# Substitutions in an antibody Fv against CutA

The starting design was an antibody Fv modelled against the divalent-cation tolerance protein CutA from the TACK group. All structures and changes in binding were computed, and none was measured experimentally.

Target: MLWVCKVGLKIIYTTIGRDDAREFARKLVDGGLAACVNIVDIHSVYRWEGSIYSEDESLLIIKVSEEVFNKTYKYILENHPYELPELLVISPDKVFEKYEDWVINSCTYE

Starting design: VH: QVQLQQSGPGLVKPSGTLSLTCAVSGASITDEDSLSWVRQSPGRGLEWIGGITLDGTTRYSPSLKSRVTMSVDQPKNQFSLHLTSVTAADTAVYYCARNHKETLYWGQGTLVTVSS VL: DIQLTQSPSSLSVSVGDRVTITCRASQAIDDDLAWYQQKPGKAPKLLLYAVDTLASGVPSRFSGSGSGTDFTLTISSLQPEDFATYYCQHDSYYVFFGGGTKVEIK

Backbone model:
Amino acid sequence: MLWVCKVGLKIIYTTIGRDDAREFARKLVDGGLAACVNIVDIHSVYRWEGSIYSEDESLLIIKVSEEVFNKTYKYILENHPYELPELLVISPDKVFEKYEDWVINSCTYE
Amino acid sequence: QVQLQQSGPGLVKPSGTLSLTCAVSGASITDEDSLSWVRQSPGRGLEWIGGITLDGTTRYSPSLKSRVTMSVDQPKNQFSLHLTSVTAADTAVYYCARNHKETLYWGQGTLVTVSS
Amino acid sequence: DIQLTQSPSSLSVSVGDRVTITCRASQAIDDDLAWYQQKPGKAPKLLLYAVDTLASGVPSRFSGSGSGTDFTLTISSLQPEDFATYYCQHDSYYVFFGGGTKVEIK
């Protein structure tokens, strides 16, 4: 109700195979589904079905406008190569205003 | 008790600037306030123009953002709207509004007519 | 860009009727949805915010519900003072209003 404090972007964390990371990131940006995707090489350690696994993969840090977020989230769910993908949504408390404007202007909604 | 009193010209020439001021009485403008301008016309209904907070954060409607500025004058306990390059499509009743801790206060409304 | 579509655009009702007004968003939205009542020549008055929270001093015959894209305002038993136009409104980074629903007493 006429509240000006709302932040205009979300951050999505997802992990993906290193061979897939660049193309998946490019599709998000080309499609207007993200303003920017950082790709970080990571080493993951986790327990699965009683065993501990260790593997190399990429972390995608996806910056997307609030207005486009639902479309982006759905796209990732439908197109992610993992059966059970990591998909974490982070709402920032504060964003540098010029960067926020850039993120909003870089995302398209159709 | 808390009142928002609008002032400014009700007639503006095409290509001119619409300028309105909202004076707050009965309370001070604080960091907890969201200060907004909204307009209403028969053709477009209620339309949010933008908002401002005391720290200078501004949000403007995308359709108006190239022509609108807002400001807060804390010493005078006032906030203002400027809309440039007006046309007949900008003819509307203009309201200021103050959101304070989920209590919404409104100005009385100002009919601004854009006419030669 | 989010569009809010209200239906109906107007209705004629009798005192005591149950009134339901709908607001549909062009895409899924969060709980930042408000309802306003406006009488001729007056500023809008906040009725509900956060979908279903009554504003201070608003009678309990007003209620709200919904999620995702579909939201409703209900007046359980219409009173003569409820003749007005009703608007929904969503806050995101920007602010969007519905087109309004005029409620006329028959």
């Amino acid at each position: 109700m006429l509240w000006v404090c709302k932040v205009g972007l979300k951050i999505i964390y997802t992990t993906i195979g290193r061979d897939d990371a660049r193309e998946f990131a490019r599709k998000l940006v080309d499609g207007g589904l993200a303003a920017c995707v950082n790709i970080v090489d990571i080493h993951s350690v986790y327990r699965w079905e009683g065993s501990i696994y260790s593997e190399d993969e990429s972390l995608l840090i996806i910056k997307v406008s609030e207005e486009v977020f639902n479309k982006t989230y759905k796209y990732i769910l439908e197109n992610h190569p993992y059966e059970l993908p990591e998909l974490l949504v982070i709402s920032p408390d504060k964003v540098f205003e010029k960067y926020e404007d850039w993120v909003i202007n870089s995302c398209t909604y159709e | 008790q808390v009142q928002l009193q609008q002032s400014g010209p009700g007639l503006v020439k095409p290509s001119g600037t619409l300028s309105l001021t909202c004076a707050v009485s009965g309370a001070s403008i604080t960091d907890e306030d969201s200060l907004s301008w909204v307009r209403q016309s028969p053709g477009r209904g209620l339309e949010w123009i933008g908002g401002i907070t005391l720290d200078g954060t501004t949000r403007y409607s995308p359709s108006l953002k190239s022509r609108v500025t807002m400001s807060v004058d804390q010493p005078k306990n006032q906030f203002s709207l400027h809309l440039t390059s007006v046309t007949a499509a900008d003819t509307a009743v203009y309201y200021c509004a103050r959101n304070h801790k989920e209590t919404l206060y409104w100005g009385q409304g100002t009919l601004v007519t854009v006419s030669s | 860009d989010i569009q809010l579509t209200q239906s109906p655009s107007s209705l004629s009702v009798s005192v005591g009727d149950r009134v339901t007004i709908t607001c549909r968003a062009s895409q899924a939205i969060d709980d930042d949805l408000a309802w306003y009542q406006q009488k001729p020549g007056k500023a809008p008055k906040l009725l509900l915010y956060a979908v279903d929270t009554l504003a201070s001093g608003v009678p309990s015959r007003f209620s709200g519900s919904g999620s995702g894209t579909d939201f409703t305002l209900t007046i359980s038993s219409l009173q003569p003072e409820d003749f007005a136009t009703y608007y929904c409104q969503h806050d995101s980074y920007y602010v969007f209003f519905g087109g309004g629903t005029k409620v006329e007493i028959k």

Numbering runs sequentially along each chain, and binder residues are labelled heavy or light.

The Fv sat around the target's N-terminal loop. Target Met1 lay against light Leu46, Tyr49 and Asp91, and target Leu2 against a cluster including heavy Leu104 and Trp106. Heavy Ser34 met target Trp3 and Val4, while light Asp30 and Asp32 formed salt bridges with target Lys6. Light Tyr93 reached the target helix bearing Glu100 and Ile104.

## Trial 1: heavy Thr103Tyr + light Tyr93Lys

This pair scored below the starting design. In CDR-L3, light Tyr93 had packed against target Gly8, Glu100 and Ile104 and hydrogen-bonded to Asp101; heavy Thr103 had only grazed target Met1. Lysine may have replaced the ring poorly despite the nearby acids, but no reliable pose emerged.

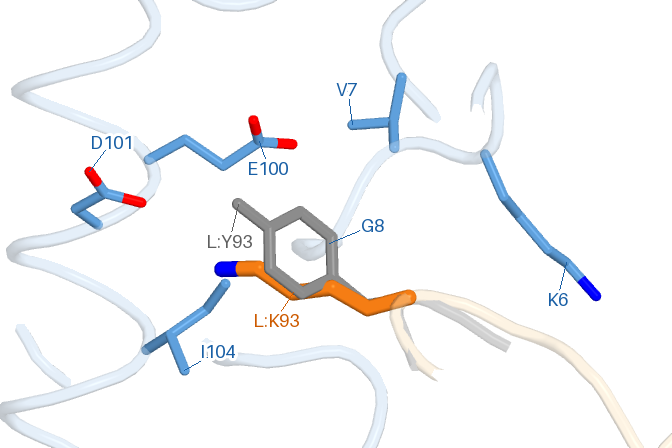
Light Tyr93Lys laid onto the earlier pose near target Glu100, Asp101 and Ile104, with the old side chain gray, the new orange and the target blue. Here and below, any dashes link polar atoms that lie close in one sampled model; a bond that most other predictions lack is treated as absent in the text.

## Trial 2: heavy Glu102Tyr + heavy Leu104Phe

These CDR-H3 substitutions were predicted to weaken binding. Heavy Glu102 had rested on target Met1, and heavy Leu104 on target Leu2. Two rings may have crowded the terminus, although the variant's placement was uncertain.

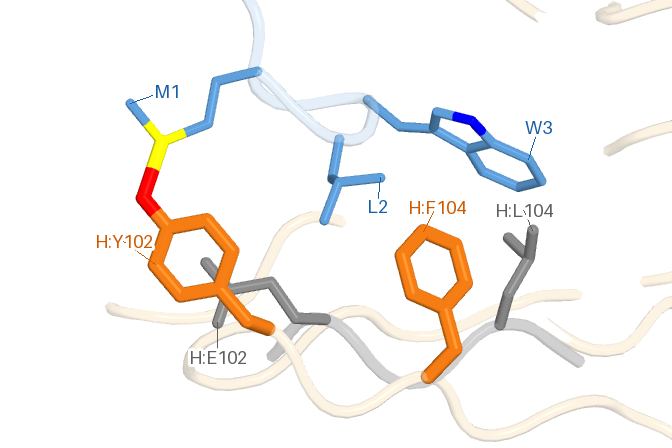
Heavy Leu104Phe + heavy Glu102Tyr beside target Met1, Leu2 and Trp3.

## Trial 3: heavy Ser36Gly + heavy Asn99Lys

The variant was expected to be a weaker binder. Heavy Ser36 had touched target Leu2, and heavy Asn99 had hydrogen-bonded to the target Met1 backbone. A long cation probably suited that site less than a short amide, but the pose was unresolved.

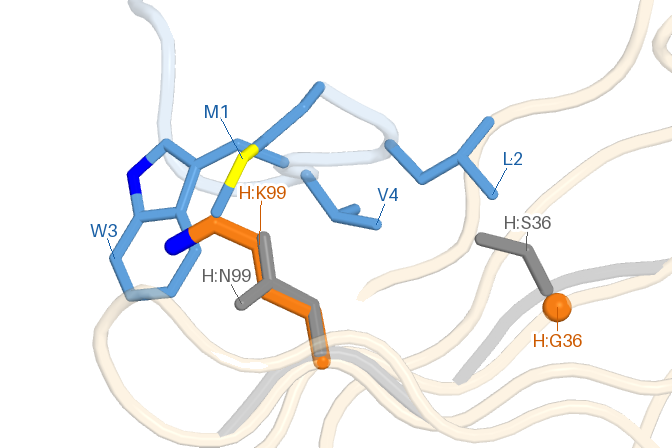
Heavy Asn99Lys + heavy Ser36Gly laid onto the earlier pose by target Met1 through Val4.

## Trial 4: heavy Thr53Gln + heavy Thr57Phe + light Asp91Asn

Together these were predicted to strengthen binding, and the variant became the current lead. The pose shifted. In CDR-H2, heavy position 53 exchanged packing on target Val4 for a hydrogen bond to Lys6. Heavy Phe57 covered both target residues, where threonine had made no steady contact.

Target Lys6 now paired with heavy Asp55 and lost its bridge to light Asp30. Light Asn91 bonded to the backbone of target Met1 and Trp3, whereas aspartate had reached Met1 and Leu2. The new surroundings of target Lys6 plausibly helped, though no substitution could be credited alone.

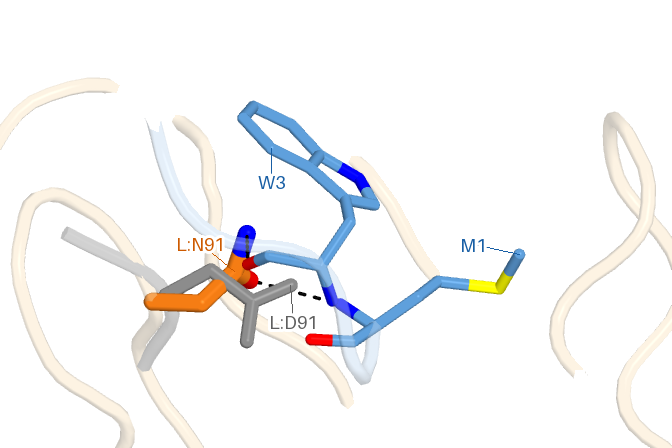
Light Asp91Asn near target Met1 and Trp3, with the old binder laid onto the new pose.

## Trial 5: light Asp30Asn + light Tyr93Phe

The pair scored above the current lead and was carried forward. In CDR-L1, light position 30 left target Asn70 and made a backbone hydrogen bond to target Glu67. Light Phe93 kept the ring's packing on target Cys5, Val7, Gly8, Glu100 and Ile104, losing the hydrogen bond to Glu100. The hydroxyl appeared dispensable, and removing a negative charge near target Glu67 may have eased repulsion.

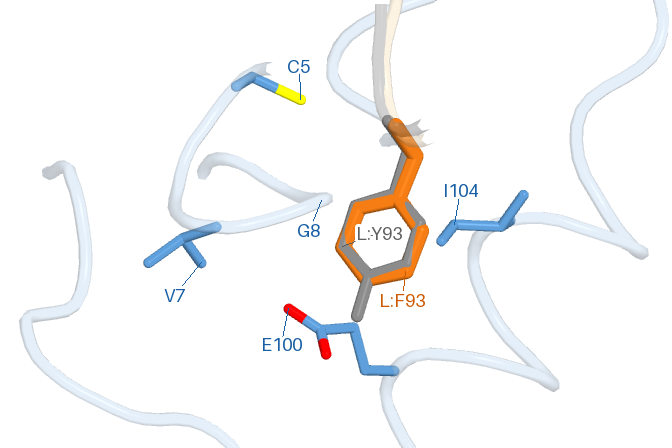
Light Tyr93Phe among target Cys5, Val7, Gly8, Glu100 and Ile104.

## Trial 6: heavy Leu104Val + light Phe93Val

These substitutions were predicted to destabilize the complex greatly. Heavy Val104 still reached target Leu2, but light Val93 retained only target Gly8 and Ile104. Valine seemed too small to span the patch that the ring had covered.

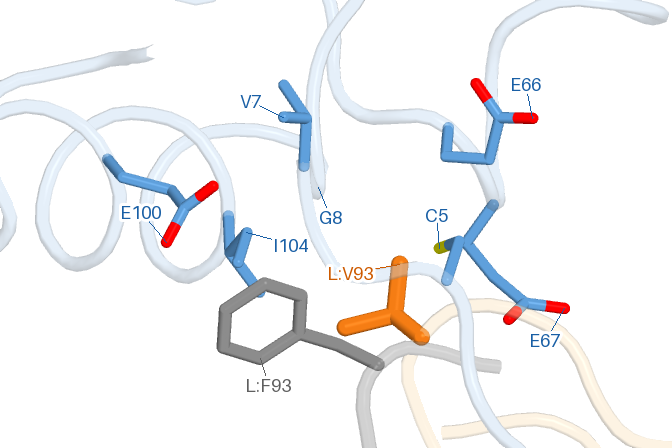
Light Phe93Val near target Cys5, Val7, Gly8 and Ile104.

## Trial 7: light Asn91Asp + light Phe93Tyr

Restoring both original residues was predicted to weaken binding. Light Asp91 kept the asparagine's contacts, and light Tyr93 regained its bond to target Glu100. Heavy Asn99 rearranged along the terminus, and light Asp32 lost target Trp3. The contacts did not clearly explain the decline.

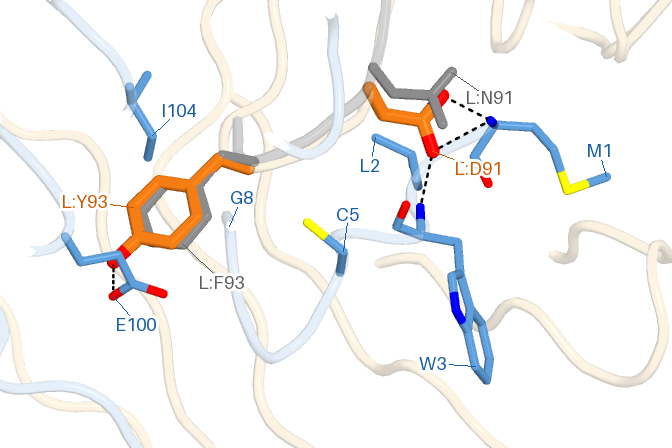
Light Phe93Tyr + light Asn91Asp with target Met1, Trp3, Glu100 and Ile104.

## Trial 8: light Gln27Val + light His90Ile

This variant scored far below the current lead and could not be placed reliably. Light Gln27 had merely brushed target Cys107 and Thr108, but light His90 had hydrogen-bonded to target Glu67. Isoleucine's side chain cannot do so, which may have mattered.

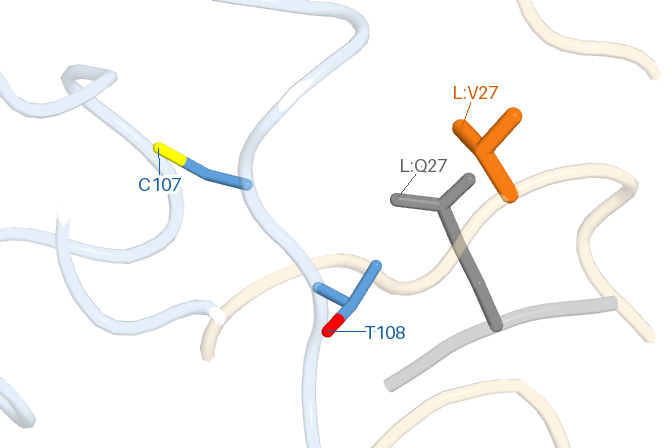
Light Gln27Val beside target Cys107 and Thr108.

## Trial 9: light Asn30Tyr + light Asn91Ser

A much weaker binder was expected from this pair. Light Tyr30 leaned on target Asn70 instead of bonding to Glu67. Light Ser91 preserved the backbone bonds to target Met1 and Trp3 but lost the packing, and light Gln89 lost its bond to target Met1. Hydrogen bonding alone may have been insufficient at light 91.

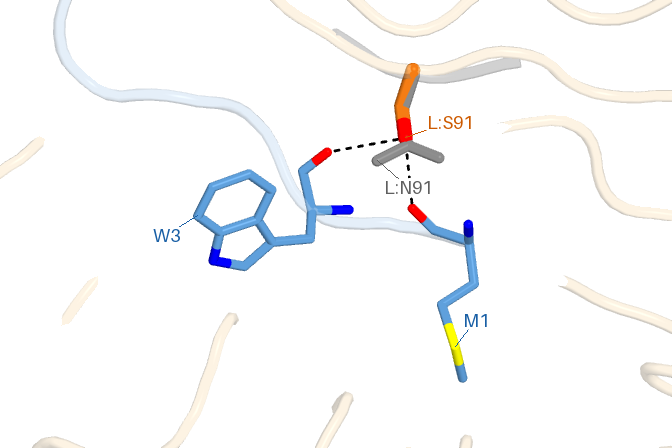
Light Asn91Ser beside target Met1 and Trp3.

## Trial 10: heavy Phe57Arg + light Ile29Leu

Binding was predicted to weaken sharply. Heavy Phe57 had lain against target Val4 and Lys6, and light Ile29 against target Glu67. Arginine could have repelled that lysine, though there was no dependable pose to check.

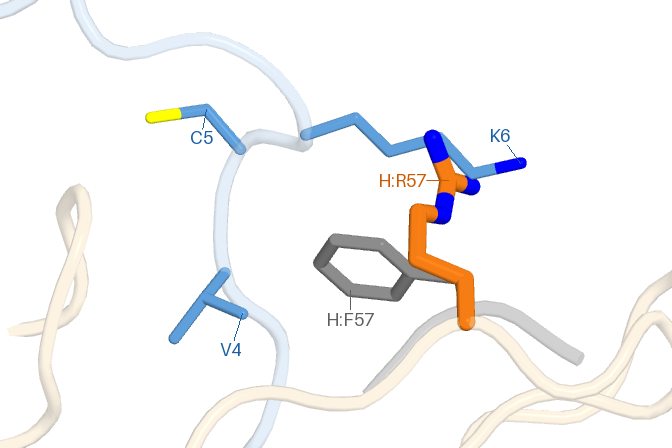
Heavy Phe57Arg laid onto the earlier pose by target Val4, Cys5 and Lys6.

## Trial 11: light Ile29Phe + light Tyr94Glu

The pair scored far below the current lead, with its binding mode unresolved. Light Ile29 had contacted target Glu67, while light Tyr94 had scarcely met target Val4. Added bulk and charge may have disturbed the two binder loops.

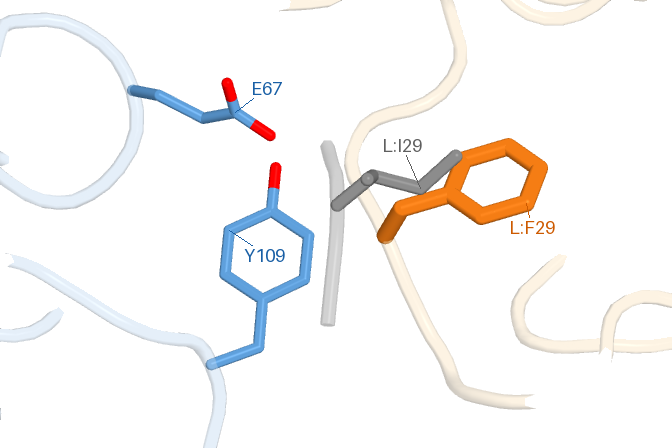
Light Ile29Phe near target Glu67 and Tyr109.

## Trial 12: heavy Ser34Asn + light Ser92Gly

These changes were predicted to destabilize the complex severely. Heavy Asn34 kept target Trp3 and added contacts with Val4 and the Cys5 backbone. Light Gly92, however, lost serine's backbone pairing with target Cys5 and its bond to Glu67. Neighbouring contacts also disappeared, suggesting that glycine loosened CDR-L3.

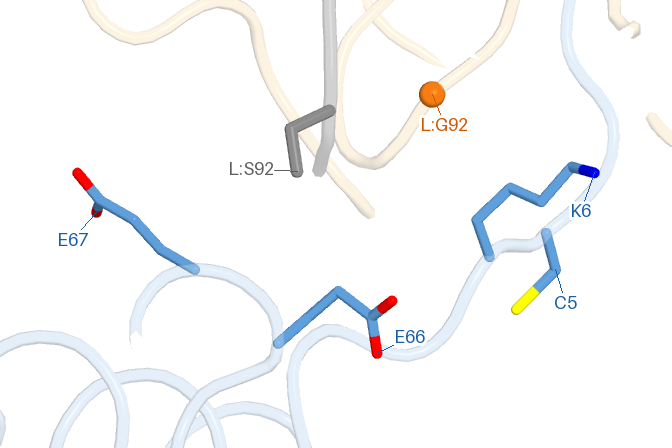
Light Ser92Gly near target Cys5, Lys6, Glu66 and Glu67.

## Trial 13: heavy Gln53Lys + light Phe93Tyr

The variant was expected to be a far weaker binder. Heavy Lys53 packed against target Val4 and Lys6, replacing a hydrogen bond with a potentially repulsive pair of cations. Light Tyr93 bonded to target Glu100 but lost Cys5, as did light Ser92's backbone.

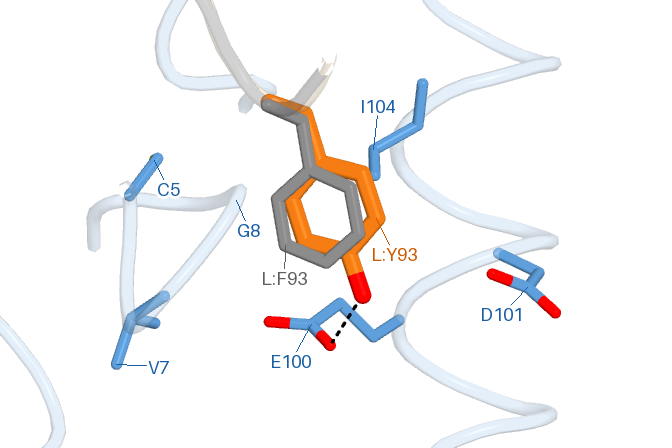
Light Phe93Tyr with target Cys5, Val7, Glu100 and Ile104.

## Trial 14: light Asn30Asp + light Val95Pro

This combination scored far below the current lead. Light Asp30 traded the bond to target Glu67 for a salt bridge with Lys6, and light Pro95 pressed on target Trp3, which valine had only skimmed. The pose shifted, and heavy Gln53 lost its bond to target Lys6. The new contacts apparently did not compensate.

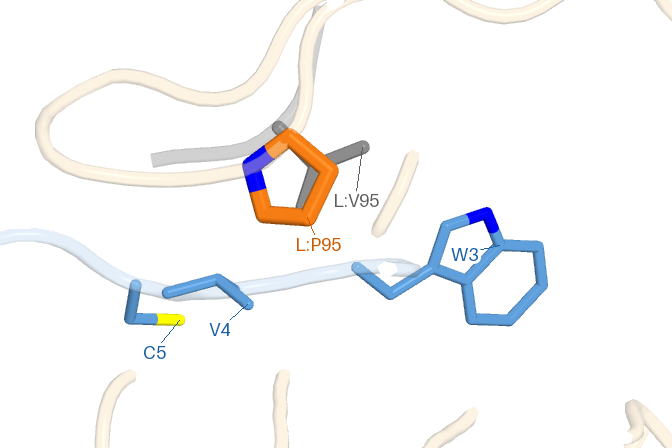
Light Val95Pro near target Trp3, Val4 and Cys5, with the old binder laid onto the new pose.

## Trial 15: heavy Gln53Thr + heavy Asp55Thr

The two threonines were predicted to weaken binding greatly. Heavy Gln53 and Asp55 had held target Lys6 through a hydrogen bond and a salt bridge. Short, neutral side chains probably could not replace them, though the new geometry was uncertain.

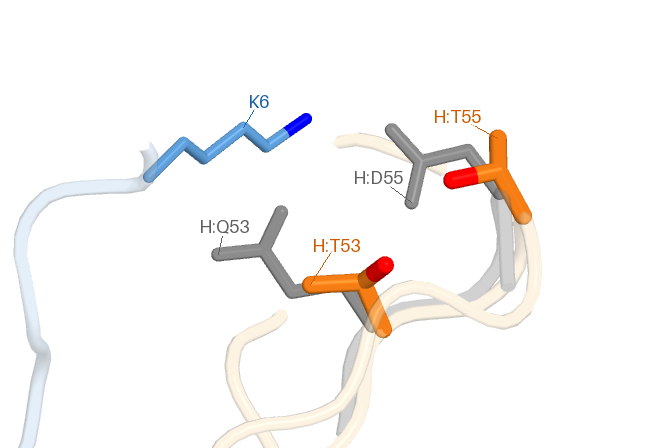
Heavy Gln53Thr + heavy Asp55Thr laid onto the earlier pose by target Lys6.

## Trial 16: heavy Arg59Lys + light Tyr94Pro

The complex was predicted to be much less stable, and no trustworthy pose resulted. Heavy Arg59 had bonded to the backbone of target Cys5 and Lys6, an arrangement lysine may not reproduce. Light Tyr94 had made little contact, but proline could have distorted CDR-L3.

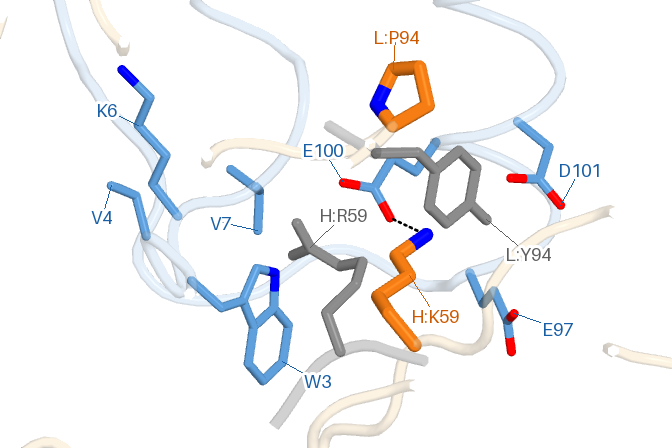
Heavy Arg59Lys + light Tyr94Pro near target Val4, Lys6 and Glu97.

## Trial 17: heavy Ser36Asp + light Ala34Gly

This pair scored far below the current lead. Heavy Ser36 had bordered target Leu2, and light Ala34 had supported target Met1. Adding a charge and removing a methyl probably suited these hydrophobic residues poorly, although the variant's contacts could not be assigned.

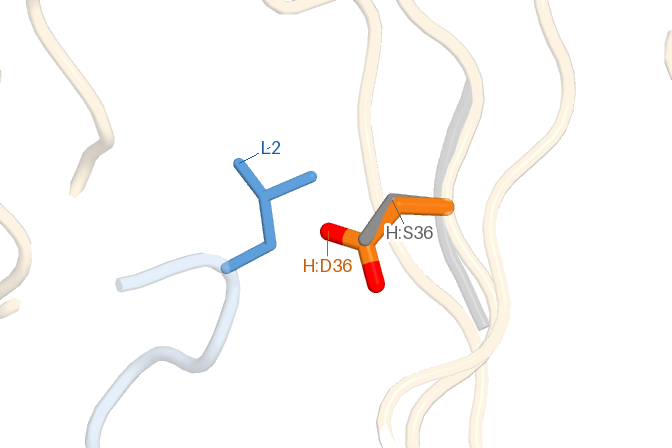
Heavy Ser36Asp laid onto the earlier pose beside target Leu2.

## Trial 18: light Ala28Tyr + light Ser92Asn

These substitutions were predicted to strengthen binding, and both were kept. Light Ala28 had touched only target Tyr109; tyrosine added packing on target Val68 and Lys71 and a backbone pairing with Tyr109. Light Asn92 preserved the pairing with target Cys5, packed against Glu66 and Glu67, and bonded to the Glu67 backbone. Either extension of the interface could have contributed.

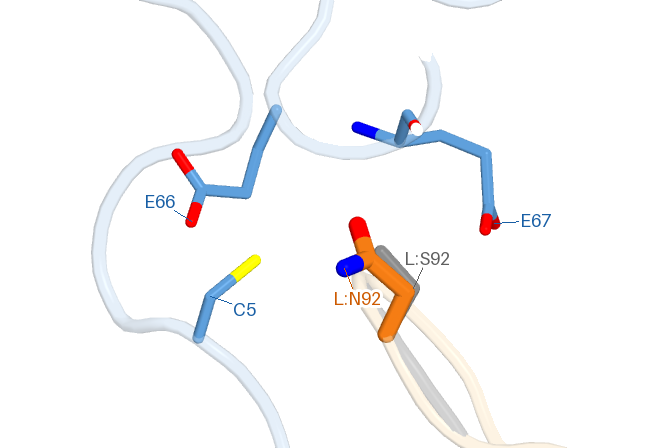
Light Ser92Asn beside target Cys5, Glu66 and Glu67.

## The final design

Trial 18 gave the best design, which scored far above the start and had a confidently predicted interface. It carried heavy Thr53Gln + Thr57Phe and light Ala28Tyr + Asp30Asn + Asp91Asn + Ser92Asn + Tyr93Phe.

Final sequence: VH: QVQLQQSGPGLVKPSGTLSLTCAVSGASITDEDSLSWVRQSPGRGLEWIGGIQLDGFTRYSPSLKSRVTMSVDQPKNQFSLHLTSVTAADTAVYYCARNHKETLYWGQGTLVTVSS VL: DIQLTQSPSSLSVSVGDRVTITCRASQYINDDLAWYQQKPGKAPKLLLYAVDTLASGVPSRFSGSGSGTDFTLTISSLQPEDFATYYCQHNNFYVFFGGGTKVEIK

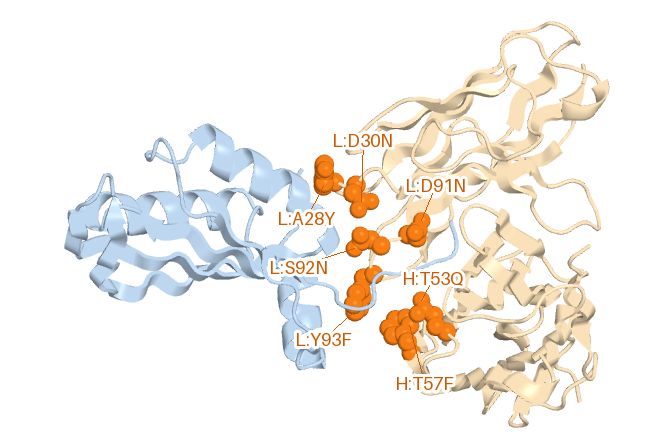
The final complex, with the target pale blue, the binder pale orange and side chains differing from the start as orange spheres.

## What this target wants

Because substitutions always came in groups, individual preferences remained inferences. The predictions favored enclosing target Met1 and Leu2 with hydrophobic side chains at light 46 and 49 and heavy 104 and 106, while neutral amides at light 91 and heavy 99 bonded to the terminal backbone. Around target Lys6, they favored an amide at heavy 53, an acid at heavy 55, a ring at heavy 57 and arginine at heavy 59.

On the light chain, they favored phenylalanine at 93 between the target's loop and helix, tyrosine at 28 against target Val68 and Tyr109, and polar residues at light 30, 90 and 92 around target Glu67. They disfavored variants that put cations at heavy 53 or 57, added bulk or charge around the target's terminus, shrank light 91 or 93, or introduced glycine or proline into CDR-L3.